# Substitutions in a nanobody against a C40 family peptidase

The target is a C40 family peptidase from Streptosporangiaceae: MTASAGAVAMQATAADAATVTTAQSSSKLSKVAKQRIKAHTAVSVAKKQVGDPYRWGASGPGAFDCSGLVMYAWRKAGVKLPRIAASQFRSVKKKISWKNLKPGDLMFFSGLGHVGMYVGHGNMIHSPHSGARVRIDKLSGYRKAAFVGAVRPGA

The starting binder is a nanobody, numbered sequentially along its chain: QVQLQESGGGLVQAGGSLRLSCAASGRTFSSYDFGWFRQAPGKEREFVAAVEGRTGPTYYADSVKGRFTISRDNAKNTVFLQMNSLKPEDTAVYYCAGRSGIDFGKQPLPEVYWGKGTQVTVSS

All structures and changes in binding described here are computed predictions, not measurements.

Trial 1. S100R replaces a CDR3 serine that has no steady contact with the target. This substitution is expected to lower affinity, and the starting design stays. The arginine finds no partner, while neighboring binder R99 loses its hydrogen bond to target H114, suggesting that the bulky, charged newcomer disturbs it.

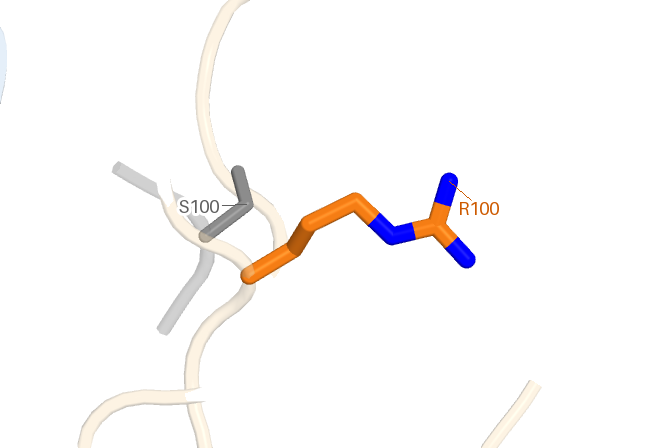
Close-up of S100R, with the old side chain gray and the new one orange; target residues, blue in these views, are too distant to appear. Only one of the repeated predictions is pictured each time, with dashes for its possible hydrogen bonds; the description keeps to bonds found in a majority of the models.

Trial 2. A97S, I102V, G105T and L109P all fall in CDR3. A97 rests on target W56, I102 grazes target H129, G105 has no steady partner, and L109 packs against target F109 and R143. The variant's predicted affinity, set against the starting design, comes out behind. T105 reaches target Y142 and R143, and P109 meets target F109, S110 and H114. However, position 109 lets go of target R143 and binder R99 stops packing on target Y54, losses that may outweigh the gains.

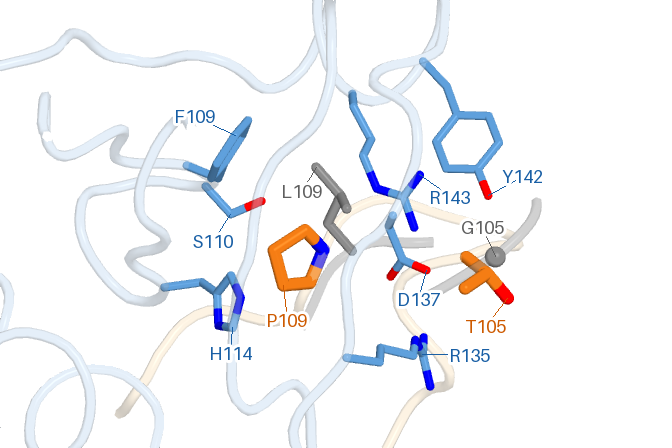
L109P and G105T with target F109, S110, H114, Y142 and R143.

Trial 3. G35L changes a CDR1 glycine at the edge of target W56, and P110S a CDR3 proline that brushes target S110, H114 and P128. This binder is predicted to underperform the starting design by a wide margin. No reliable bound structure emerges. Leucine might crowd the tryptophan, or serine might loosen the loop.

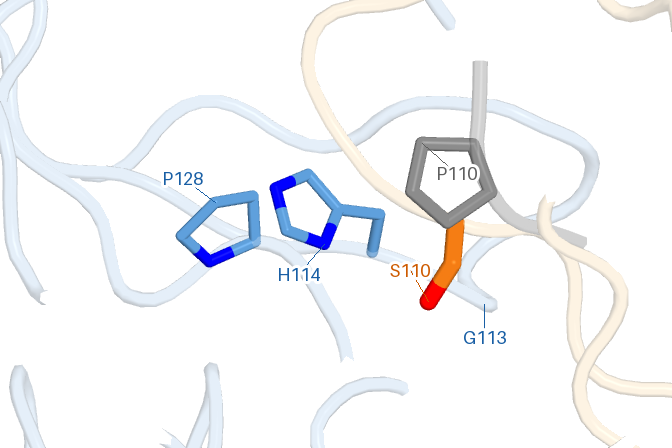
P110S overlaid on the earlier pose, near target G113, H114 and P128.

Trial 4. A97G, G98L, R99P and P110G alter CDR3. Positions 97 and 98 border target W56, and P110 lies lightly against target H114 and its neighbors. R99 packs on target Y54 and W56 and hydrogen-bonds to Y54, H114 and the P128 backbone. After these substitutions, the model forecasts a large loss in affinity and cannot place the binder with confidence. Proline cannot supply arginine's hydrogen bonds, though any of the four changes could contribute.

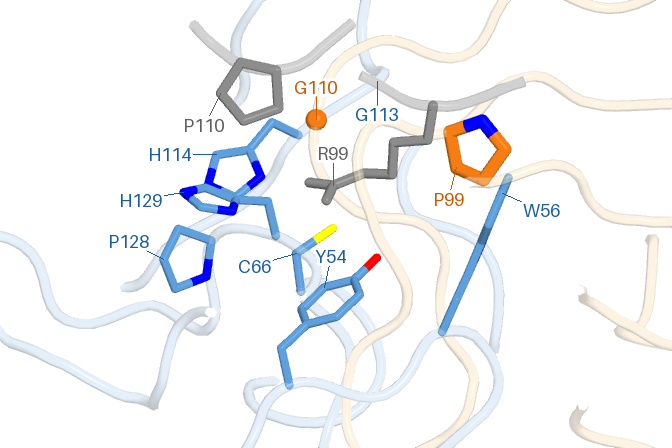
R99P and P110G overlaid on the earlier pose, near target Y54, W56, H114 and P128.

Trial 5. G35D and A50I enlarge two small residues beside target W56, while S100R and G105T change CDR3 positions without steady contacts. This form is predicted to perform far worse than the starting design. Its docking is uncertain. S100R is already unfavorable alone, and added charge and bulk around the tryptophan may compound the problem.

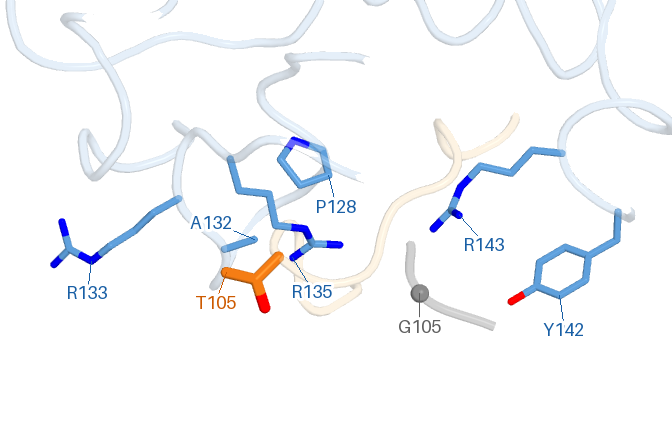
G105T overlaid on the earlier pose, near target P128, Y142 and R143.

Trial 6. E52D shortens a CDR2 residue lying against target S130, and F104Y adds a hydroxyl to a CDR3 ring that skims target H129. The pair is expected to leave affinity intact and is not kept. D52 hydrogen-bonds to target S130 and Y104 remains peripheral, so these conservative changes appear to fit without adding much.

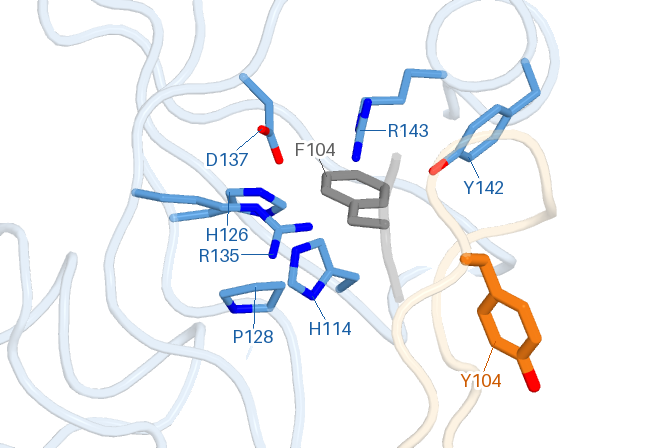
F104Y with target H114, H126, P128 and Y142.

Trial 7. F34I in CDR1 and F104L in CDR3 remove rings that only graze target W56 and H129, respectively. Predicted affinity comes out even with the starting design, which stays. I34 remains marginal, L104 has no steady contact, and binder R99 adds a hydrogen bond to the target G113 backbone. Neither ring seems essential.

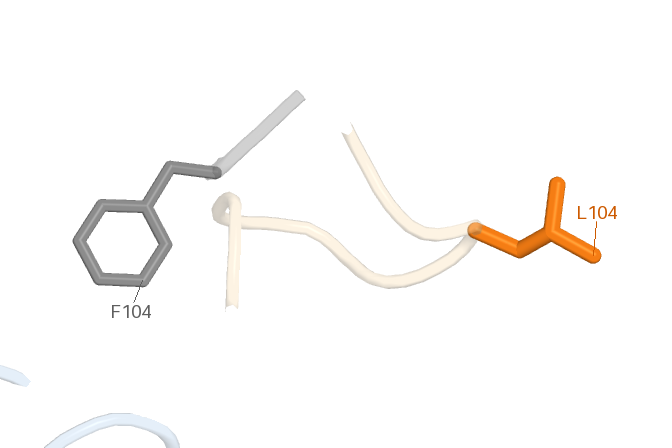
F104L, with the old binder overlaid on the new pose and no target residue near enough to draw.

Trial 8. P108E replaces a CDR3 proline that has no steady partner on the target. This binder is predicted to outperform the starting design and becomes the best design so far. The glutamate makes no steady contact either, so contacts do not explain the gain. A freer backbone or attraction to nearby target arginines might.

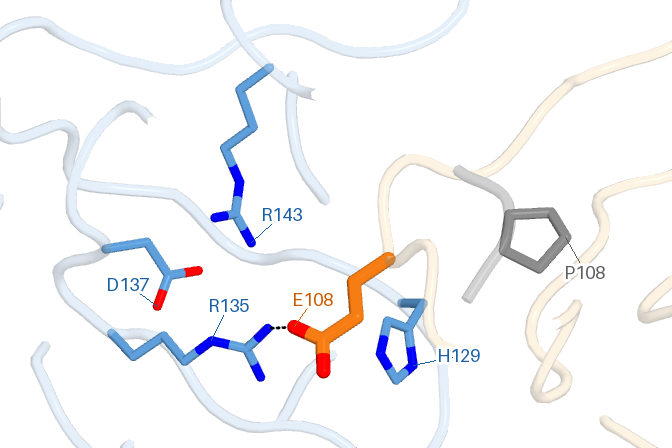
P108E, with the old binder overlaid on the new pose, near target H129, R135 and R143.

Trial 9. F34Y changes the ring bordering target W56, and R99L removes the arginine that engages target Y54, W56, H114 and P128. After both, the binder is expected to show a steep loss in affinity relative to the best design so far. The model finds no convincing pose. Leucine lacks arginine's charge and side-chain hydrogen bonds, making it the likelier cause.

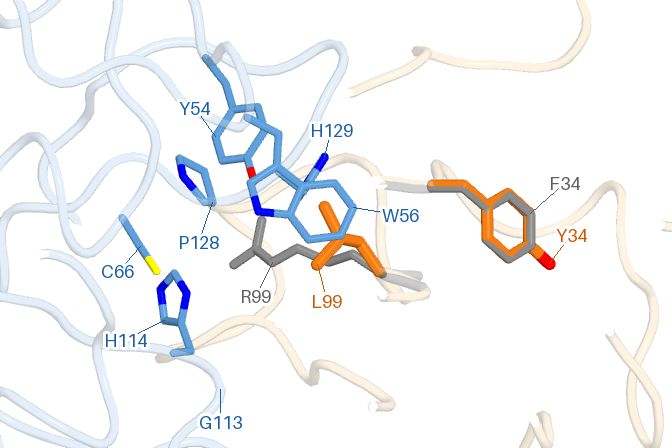
R99L and F34Y overlaid on the earlier pose, near target Y54, W56, H114 and P128.

Trial 10. I102P and Q107D alter CDR3, where I102 now has no steady contact and Q107 leans on target Y142. In the prediction, this form performs better than the best design so far, and both substitutions carry forward. P102 packs on target S130, while backbone hydrogen bonds link D107 to target R143 and binder P110 to target S110. Proline may set the loop's shape and aspartate may suit the basic surroundings, but their effects are not separated here.

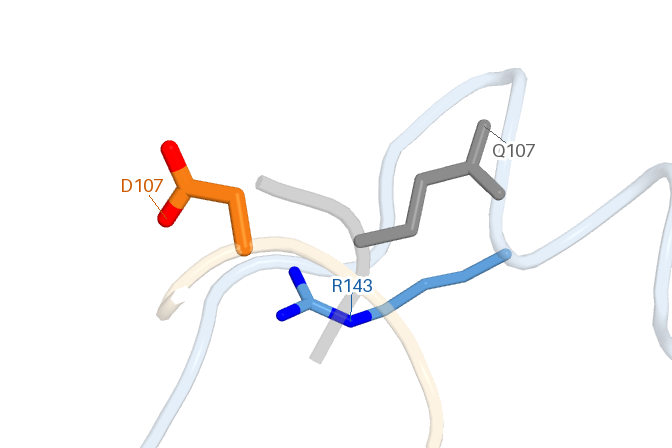
Q107D, with the old binder overlaid on the new pose, beside target R143.

Trial 11. A97Y, S100N, G101H and L109M change four CDR3 residues. A97 contacts target W56, S100 and G101 skim target H129 and S130, and L109 sits against target F109 and R143. The set is expected to lower affinity sharply and is dropped. Contacts do form: Y97 hydrogen-bonds to the target G113 backbone, H101 engages target H129 and S130, and M109 reaches target Y142 and A146. Yet binder R99 loses target Y54, and P102 shifts from target S130 to H129. The larger side chains may displace more valuable interactions than they create.

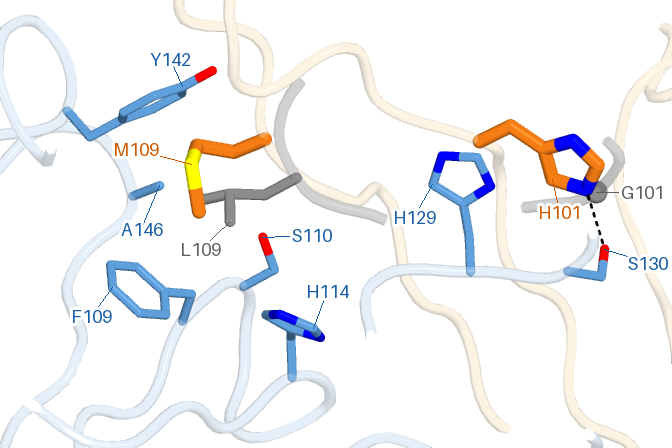
L109M and G101H with target F109, H129, S130, Y142 and A146.

Trial 12. R99K swaps the arginine that packs on target Y54 and W56 and hydrogen-bonds to Y54, H114 and the G113 and P128 backbones. Predicted affinity comes out behind the best design so far, so arginine stays. Lysine preserves the packing and the bond to target Y54 but loses the other bonds. In this setting, its single amino group seems an incomplete substitute for arginine's broad guanidinium.

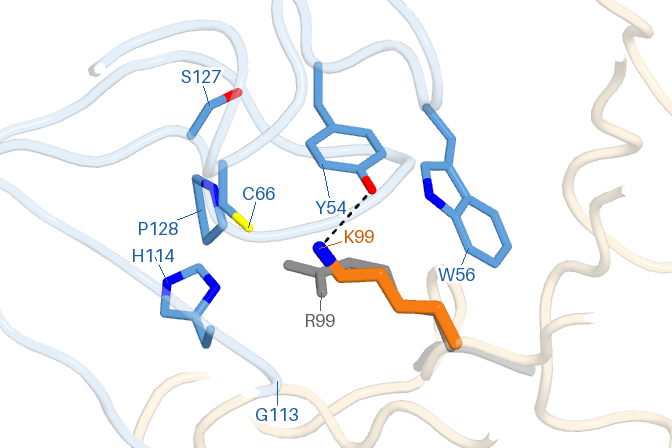
R99K with target Y54, W56, G113, H114 and P128.

Trial 13. P102S replaces the proline resting on target S130. This binder is predicted to underperform the best design so far by a large margin. Serine only brushes target H129 and S130, and a new contact between binder E108 and target Y142 does not compensate. This single change suggests that proline's rigidity or packing matters.

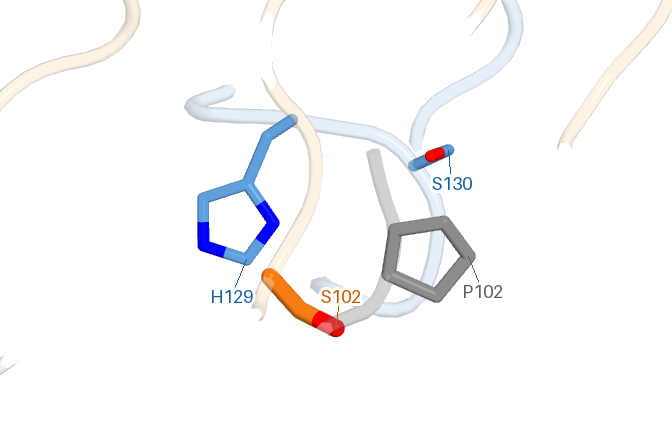
P102S with target H129 and S130.

Trial 14. F34Y, on its own, changes the ring at the fringe of target W56. The binder is expected to show parity in affinity with the best design so far, which stays. Tyrosine is just as peripheral, and this tolerance points to R99L as the main problem in trial 9.

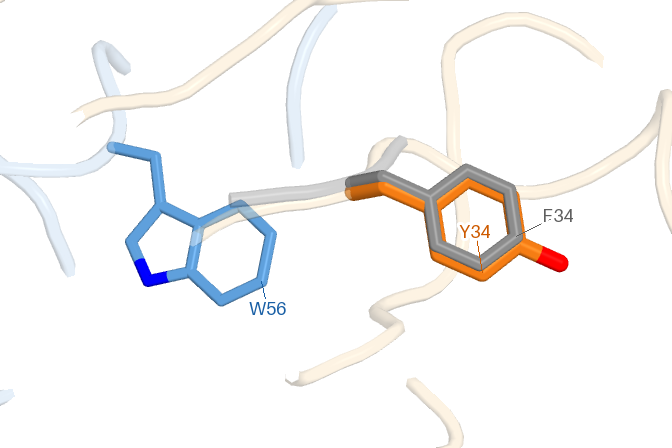
F34Y beside target W56.

Trial 15. S31R in CDR1 joins R99K, G101V and V112L in CDR3. S31 has no steady contact, R99 holds its network around target Y54 and H114, G101 grazes target H129 and S130, and V112 touches target G113. This form is predicted to perform better than the best design so far, and all four carry forward. K99 keeps its bond to target Y54 and its packing on W56, while the longer L112 reaches both target G113 and W56. R31 and V101 add no firm contacts. Binder P102 moves from target S130 to H129, D107 bonds to target S140, and E108 packs on target Y142. Since R99K alone is unfavorable, its companions apparently compensate, perhaps through this extra packing.

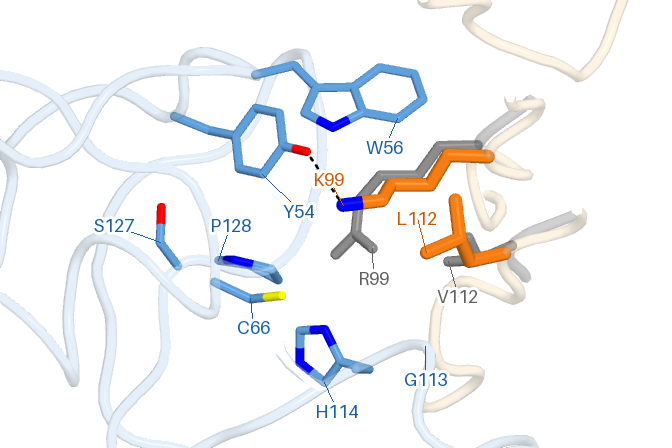
R99K and V112L with target Y54, W56, G113 and H114.

Trial 16. F104S removes a ring that now packs against target H129, G131 and A132. The substitution is expected to leave affinity intact and is not adopted. Serine loses those contacts, while binder D107 gains a backbone hydrogen bond to target R143. Either that offsets the loss or the ring contributes little.

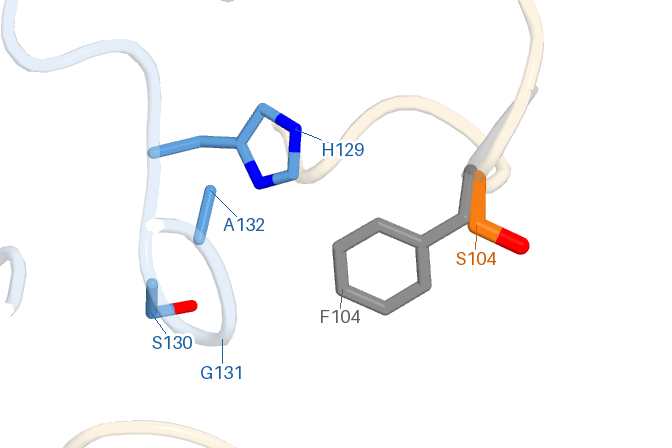
F104S with target H129, S130, G131 and A132.

Trial 17. F34Y is tested in the updated binder, where F34 still only skims target W56. Predicted affinity comes out even, and the best design so far stands. Tyrosine stays marginal, while binder L109 gains packing on target Y142 and D107 loses its bond to target S140. The hydroxyl again appears to matter little.

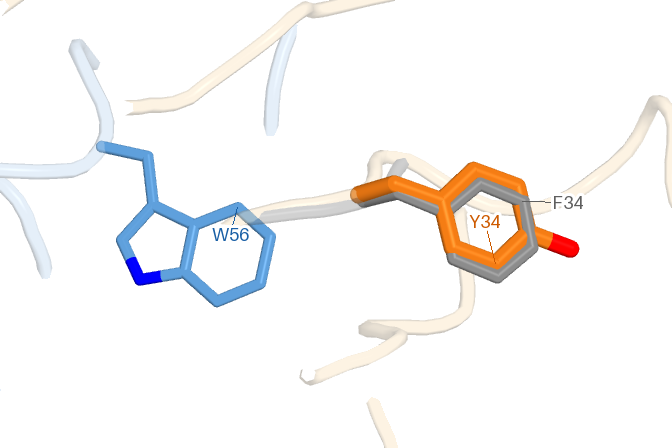
F34Y next to target W56.

The best design overall comes from trial 15 and carries S31R, R99K, G101V, I102P, Q107D, P108E and V112L. Its modelled interface is confident, and it is predicted to bind far better than the start.

Final sequence: QVQLQESGGGLVQAGGSLRLSCAASGRTFSRYDFGWFRQAPGKEREFVAAVEGRTGPTYYADSVKGRFTISRDNAKNTVFLQMNSLKPEDTAVYYCAGKSVPDFGKDELPELYWGKGTQVTVSS

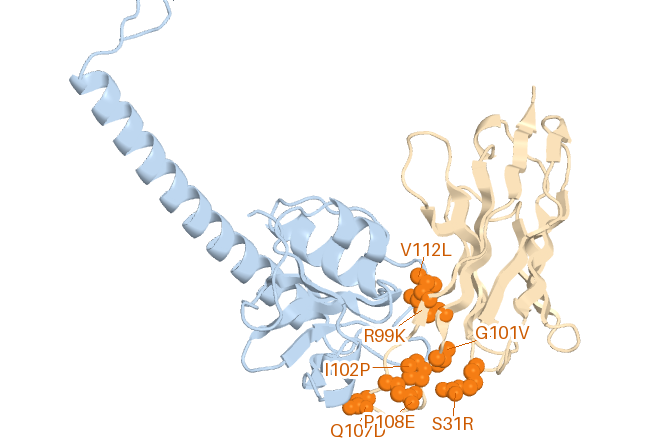
The whole final complex, with the target pale blue, the binder pale orange and the substituted side chains as orange spheres.

The predictions favor a binder that surrounds target W56, using aromatic F37 and F47, small A50 and A97, and D33, K99 and L112. Binder D33 and E52 also meet target S130, while E44, R45 and Y59 contact target P82, I84 and R55, respectively. Most of these positions are never varied, so their roles are inferred from the structure.

At binder position 99, the predictions favor a long, basic side chain that hydrogen-bonds to target Y54, with lysine coming out ahead only alongside other substitutions. They also favor proline at 102 near target H129 and S130, acidic residues at 107 and 108 near target Y142, and retaining L109 and P110 against target F109, S110 and H114. Binder positions 34 and 104 tolerate the replacements tried.

The clearest substitutions to avoid are P102S and S100R. Leucine or proline at 99, and extra bulk at 35, 50 or 97, also accompany large predicted losses, though only in combinations.